User: Which surface of the target, a CGGC domain-containing protein from a Thorarchaeota archaeon, does this nanobody cover?
Target: MVCAVEAVPYEKIKVQFKKGERISIVTCNTCTRSQEAGGAKLMEEIAGLLVNDVGVDVVEEIVLTTGCNADYYDHANPTAEVDKILCLGCWAGWTVIKNKFPNIPVVAGVRTLGVPAQSDMLKVVAPEGVEL
Starting nanobody: QVQLQESGGGLVQAGGSLRLSCAASGITDTYRTWAWYRQTPGKQRERIAIITNGGTINYVDSVKGRFTISRDDAKNTMYLQMNSLIPEDTAVYYCNLQTRTEYYDIYFWGRGTQVTVSS

Co-folded model of the target and the binder:
Amino acid sequence: MVCAVEAVPYEKIKVQFKKGERISIVTCNTCTRSQEAGGAKLMEEIAGLLVNDVGVDVVEEIVLTTGCNADYYDHANPTAEVDKILCLGCWAGWTVIKNKFPNIPVVAGVRTLGVPAQSDMLKVVAPEGVEL
Amino acid sequence: QVQLQESGGGLVQAGGSLRLSCAASGITDTYRTWAWYRQTPGKQRERIAIITNGGTINYVDSVKGRFTISRDDAKNTMYLQMNSLIPEDTAVYYCNLQTRTEYYDIYFWGRGTQVTVSS
Repeated sequence: MVCAVEAVPYEKIKVQFKKGERISIVTCNTCTRSQEAGGAKLMEEIAGLLVNDVGVDVVEEIVLTTGCNADYYDHANPTAEVDKILCLGCWAGWTVIKNKFPNIPVVAGVRTLGVPAQSDMLKVVAPEGVEL
Repeated sequence: QVQLQESGGGLVQAGGSLRLSCAASGITDTYRTWAWYRQTPGKQRERIAIITNGGTINYVDSVKGRFTISRDDAKNTMYLQMNSLIPEDTAVYYCNLQTRTEYYDIYFWGRGTQVTVSS
């Protein structure tokens, strides 16, 4: 099942970071990659822009085969030693990250529009703490 | 979790040599591709040398013949031998390690080490 998603514009992501912050970036190689809202290539581009424009320190860049499955994120053994996490996955993936690190801010770099189901679209509600 | 620590940077006169090291801790994966990047203020980080999991080595033209990348798998350490240094080599040098499994692909970054080449 593939969520319908769209990328948050880079300028809206950029303003959520500050010089000197240590960050990790997490993306999904399924839904968001296939809709050009995530994936390794876009993650590398956004990471480079944040380093150059803001001066963040990117510690880890994680491409999960499936970001909405908590087991995959757990297998990656992600560091807690960051100030902030950028999620380039759907809101289910955002929630997986936030549940693992409830005290670390998680920036949503992707909006989830819904889940297509045959002739309909199942609506979603933004997780508490996602800034739109 | 994997942590990377660069060392061996510093001030050196043009024509001199430095040897950078990057020690990794916490590696549990067998797939390991190592790279050195460098960055000057106002420019994007540039990958200057890579040694892939399979042992293939590549350099950018600006360092070929002067820099040599190597690794010691037993010590979880990568090296960069930098010879015939020129002022244009002045930059922060970053260690990068890629690990991979069927669950993920992860790129780890060190904090960087400053190399300054004086004329």

Expert: It covers the strand from E60 to L64, the adjoining loops and a helix carrying Y72, H75 and A76. The binder's CDR3 pairs with that strand, backbone to backbone, while framework residues Q1, W109 and R111 touch the edges. Numbering is sequential along each chain. All structures here are computed, as is every verdict on whether binding rises, falls or holds.

User: Is binding lost with E102D+Y103H?

Expert: Yes, it is predicted to decline. Both CDR3 positions keep their hydrogen bonds to the target's T65. However, Y103 rests against Y72 and H75, whereas histidine reaches only Y72. The smaller ring may cover the helix less well, though this variant doesn't separate the two swaps.

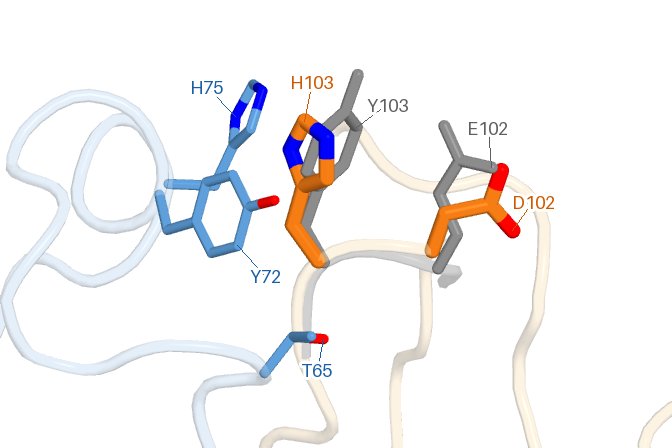
E102D+Y103H beside the target's T65, Y72 and H75, with old side chains gray, new ones orange and target residues blue. Throughout, dashed lines are the polar contacts of just the one model drawn; the discussion ignores those that don't recur across predictions.

User: Categorise Q98F+I106K: affinity-enhancing, affinity-reducing or affinity-neutral.

Expert: Affinity-reducing, as modelled. Binder position 98 has no stable target contact either way. I106 lies against the target's I62 and A76; lysine does too, adding a salt bridge to E60 and a hydrogen bond to A76's backbone. Those gains don't explain the decline. A charge may sit poorly on this nonpolar patch, or F98 may disturb the loop.

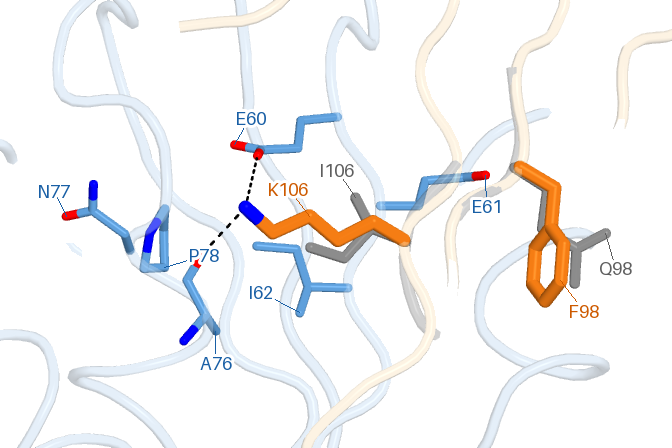
Q98F+I106K, with target residues E60 to I62 and A76 to P78.

User: Quick question: does D105E+I106L make the binder bind better?

Expert: No, predicted binding is far worse. In the parent sequence, D105 pairs with the backbone of the target's V63, and I106 meets I62 and A76. The variant has no reliable pose, so its contacts are unknown. Both swaps are conservative, which suggests this stretch is sensitive to side-chain shape.

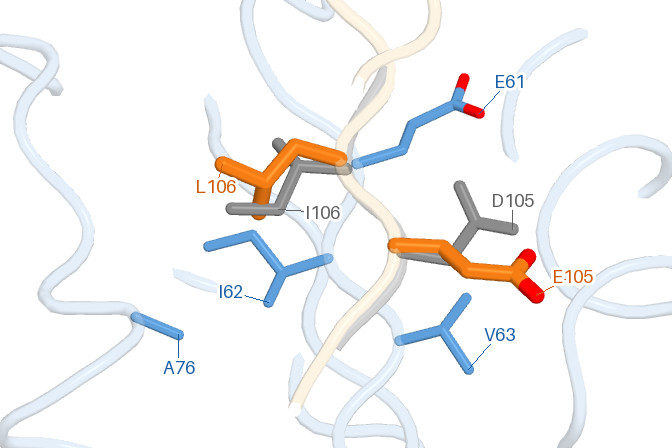
D105E+I106L, with the target's E61, I62, V63 and A76.

User: Is binding worse or better with Y104F?

Expert: Worse, in the prediction. Removing the hydroxyl preserves contact with the target's H75 and A76 and adds L64, while the binder's R111 loses touch with R22. The tyrosine has no hydrogen bond to the target to lose, so the contacts offer no clear explanation.

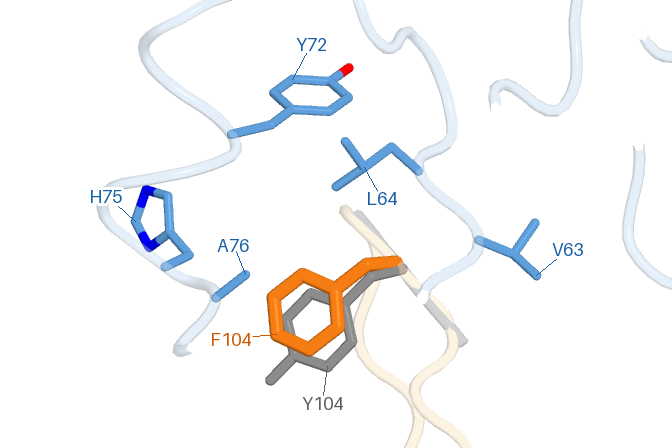
Y104F among the target's V63, L64, Y72, H75 and A76.

User: Does Y103N+I106L cost binding?

Expert: Yes, the computed drop is large, and no trustworthy pose emerges. Asparagine lacks the ring that Y103 lays against the target's Y72 and H75, and leucine moves the branch of the side chain facing I62 and A76. Both variants containing I106L fare badly, but each has a second swap that could be responsible.

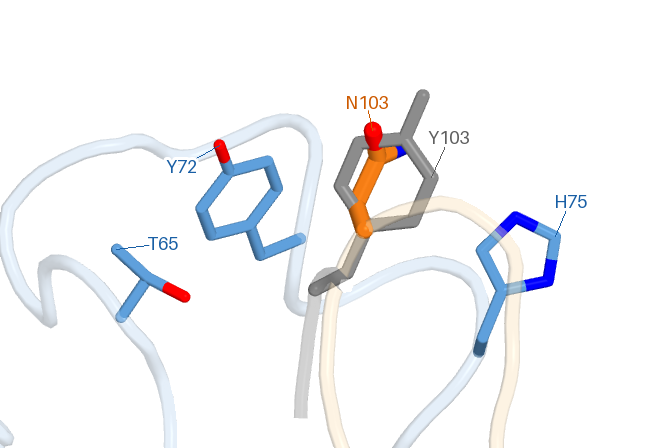
Y103N near the target's T65, Y72 and H75.

User: How would you categorise Y107R?

Expert: Affinity-enhancing, by prediction. The binder's Y107 leans on the target's E61 and pairs with its backbone. Arginine gives up the leaning contact, keeps the pairing and reaches E44 to form a salt bridge. A long, positive side chain plausibly suits this acidic patch. Y107R joins the parent sequence.

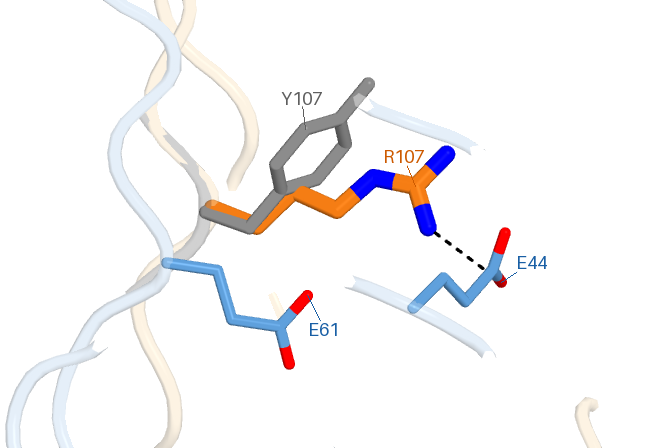
Y107R with the target's E44 and E61.

User: Does D105E alone improve binding?

Expert: No, it is expected to bind worse. Either residue pairs with the backbone of the target's V63, and the charge is the same, so the contacts don't account for it. Perhaps the shorter aspartate better supports the loop's shape.

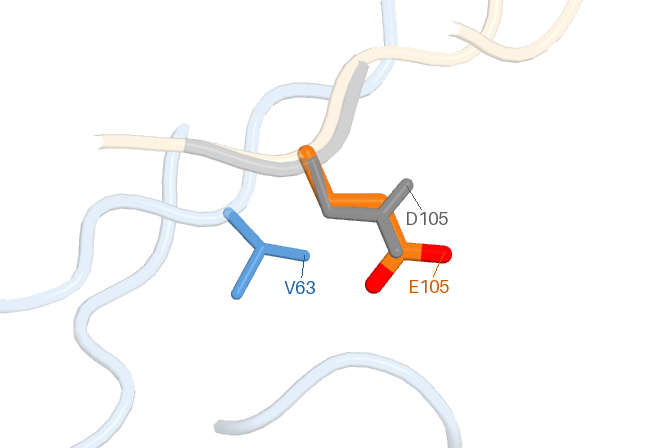
D105E beside the target's V63.

User: Worse or better with E102F+Y104H?

Expert: Far worse, as computed. F102 keeps the backbone hydrogen bond to the target's T65 and adds contact with Y72. H104 stays against H75 and A76, as tyrosine does, and hydrogen-bonds to H75's backbone. The binder's R107 also gains a salt bridge to E61. These added contacts leave the loss unexplained, and neither swap can be singled out.

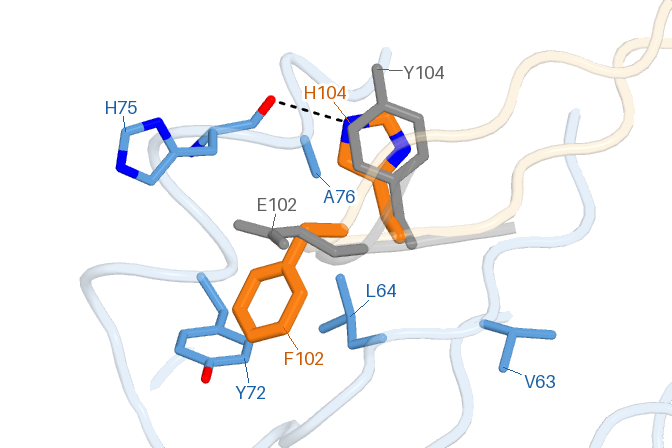
E102F+Y104H, with the target's V63, L64, Y72, H75 and A76.

User: Is binding lost with D105Q+I106M?

Expert: Yes, predicted binding falls steeply, and the variant can't be placed with confidence. Glutamine removes the charge opposite the target's V63, and methionine puts a flexible chain where branched isoleucine meets I62 and A76. Either could unsettle the strand pairing.

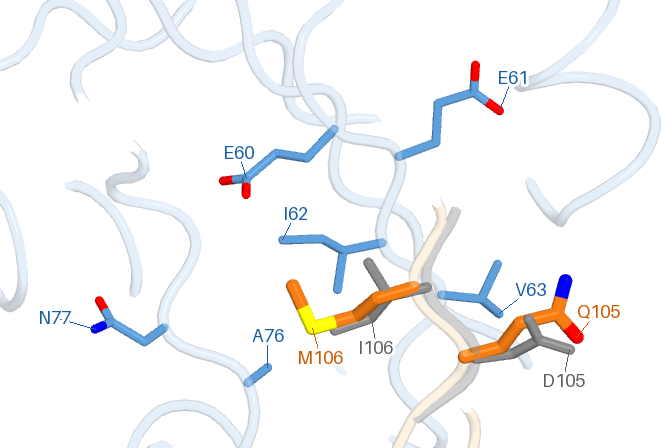
D105Q+I106M, with target residues E60 to V63, A76 and N77.

User: Which category fits I106R+R107F?

Expert: Strongly affinity-reducing, in the model. R106 forms a salt bridge with the target's E60 and hydrogen-bonds to the backbones of A76 and N77. It still touches I62 but loses isoleucine's nonpolar contact with A76. F107 rests on E61 and keeps the pairing, but the salt bridge to E44 disappears. The new polar contacts apparently don't repay these losses.

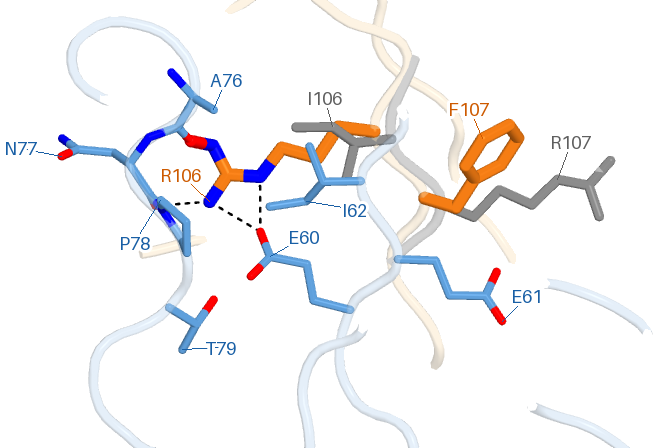
I106R+R107F, with target residues E60 to I62 and A76 to T79.

User: Does I106K+R107W make it bind better?

Expert: No, it is predicted to bind much worse. K106 likewise reaches the target's E60 and the A76 and N77 backbones, giving up packing on A76. W107 spreads over M43, E61 and V63 but cannot bridge to E44. Elsewhere, the binder's R111 gains a salt bridge to D57 and W109 leaves V58. Again, moving the positive charge from 107 to 106 looks like a poor trade.

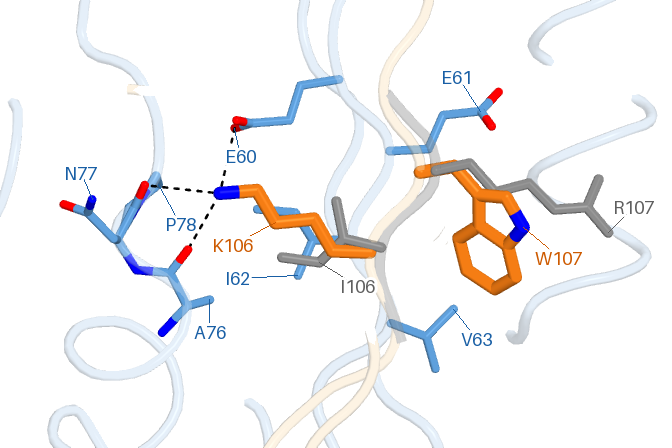
I106K+R107W, with target residues E60 to V63 and A76 to P78.

User: Is binding worse or better with E102Y+F108R?

Expert: Better, according to the prediction. Position 102 keeps its backbone bond to the target's T65. F108 simply lies against E60; arginine does that too, and adds a salt bridge to it and hydrogen bonds to the A76 and N77 backbones, although the binder's W109 loses V58. These are the partners that lysine and arginine reach from 106, now engaged with I106 and R107 intact. That makes F108R the likelier contributor, though it isn't tested alone. Both swaps enter the parent sequence.

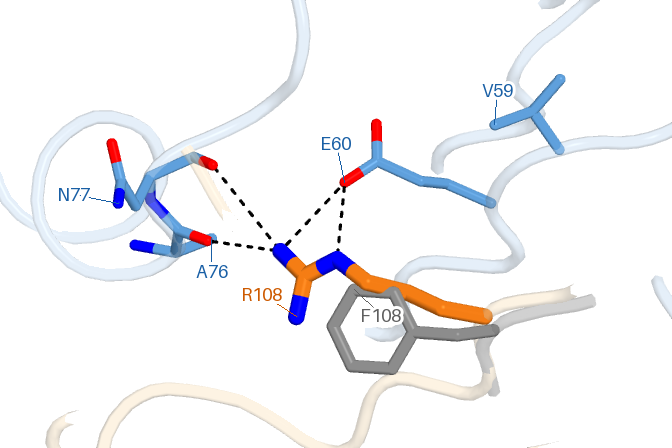
F108R with the target's V59, E60, A76 and N77.

User: Does binding drop with Y104F+D105Y?

Expert: Yes, sharply, as modelled. F104 again adds the target's L64 to H75 and A76, and Y105 keeps the backbone pairing while touching A40 and V63. Meanwhile, the binder's R108 loses its packing against E60 and its hydrogen bond to A76. The bulkier pair may shift the loop, and Y104F is already unfavourable alone.

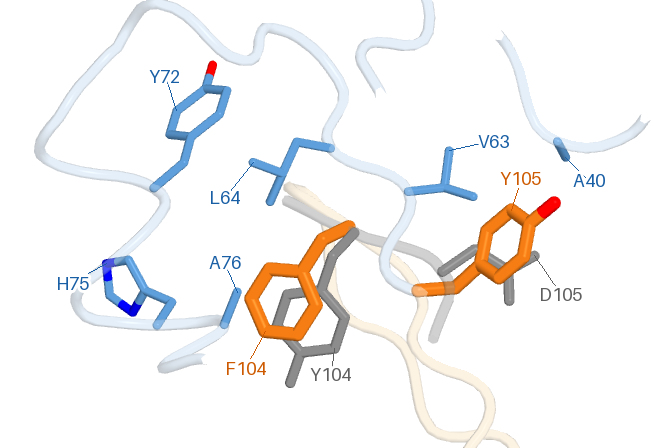
Y104F+D105Y, with the target's A40, V63, L64, Y72, H75 and A76.

User: Categorise Y102E+Y104A.

Expert: Affinity-enhancing, as computed. Position 102 returns to glutamate, still bonded through its backbone to the target's T65. Alanine at 104 gives up the ring's contacts with H75 and A76 and touches L64 instead. A small side chain may let the loop settle closer to the strand, though the return to glutamate could also contribute. Both swaps pass into the parent sequence.

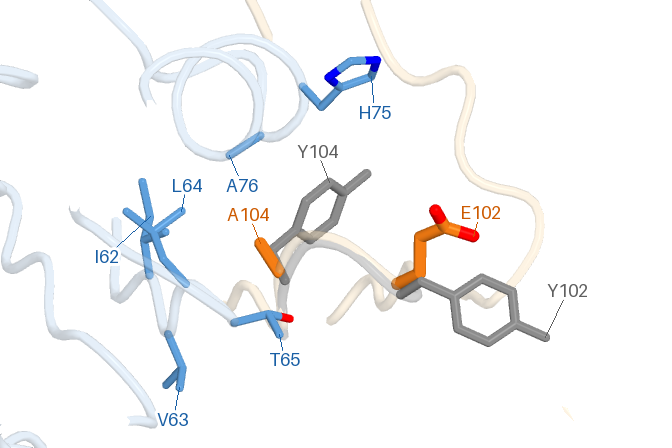
Y102E+Y104A, with target residues I62 to T65, H75 and A76.

User: Does A104T make the binder bind better?

Expert: No, expected binding is far worse. Threonine keeps the target's L64 and adds A76. Farther away, the binder's Q1 touches A80 but loses hydrogen bonds to N77 and T79, and Q3 loses its bond to E81. A branched side chain at 104 may tilt the binder enough to loosen its N-terminus. Alanine stays.

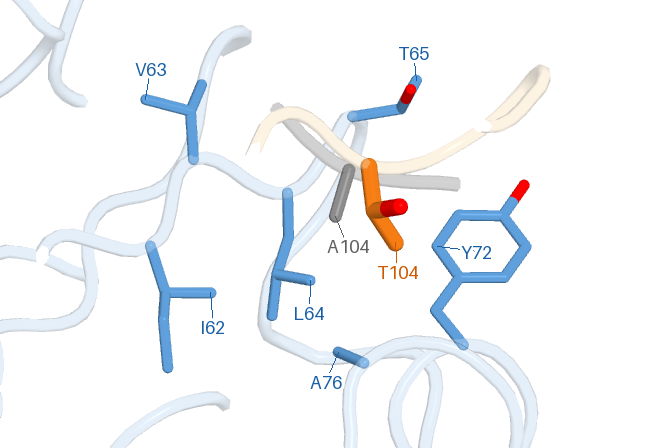
A104T, with target residues I62 to T65, Y72 and A76.

User: Which design comes out best overall?

Expert: The one carrying Y104A+Y107R+F108R relative to the start. It is predicted to bind far better, with a confidently modelled interface.
Final nanobody: QVQLQESGGGLVQAGGSLRLSCAASGITDTYRTWAWYRQTPGKQRERIAIITNGGTINYVDSVKGRFTISRDDAKNTMYLQMNSLIPEDTAVYYCNLQTRTEYADIRRWGRGTQVTVSS

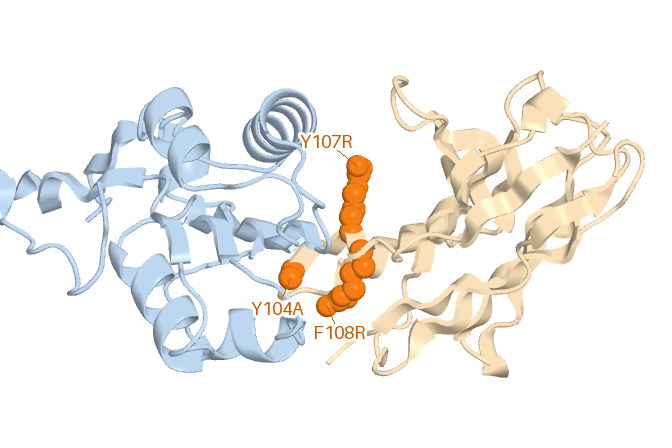
The final complex, with the target pale blue, the binder pale orange and side chains that differ from the start as orange spheres.

User: What does this target want from a binder?

Expert: The predictions favor an extended segment whose backbone, at binder positions 103, 105, 107 and 109, pairs with the target's T65, V63, E61 and V59. Along it, they favor tyrosine at 103 against Y72 and H75, small alanine at 104 beside L64, short aspartate at 105, and nonpolar isoleucine at 106 against I62 and A76. Arginines at 107 and 108 meet the acidic E44 and E60. Position 102 bonds through its backbone, and its side-chain preference remains unclear. The binder's Q1, Q3 and G26 hold the loop from N77 to E81.

The predictions argue against threonine or phenylalanine at 104 and longer side chains at 105. They also disfavor variants that shrink Y103, replace I106 or put an aromatic ring back at 107, although most of that evidence comes from paired swaps. Extra contacts alone are a poor guide here, since several variants gain them and still lose predicted affinity.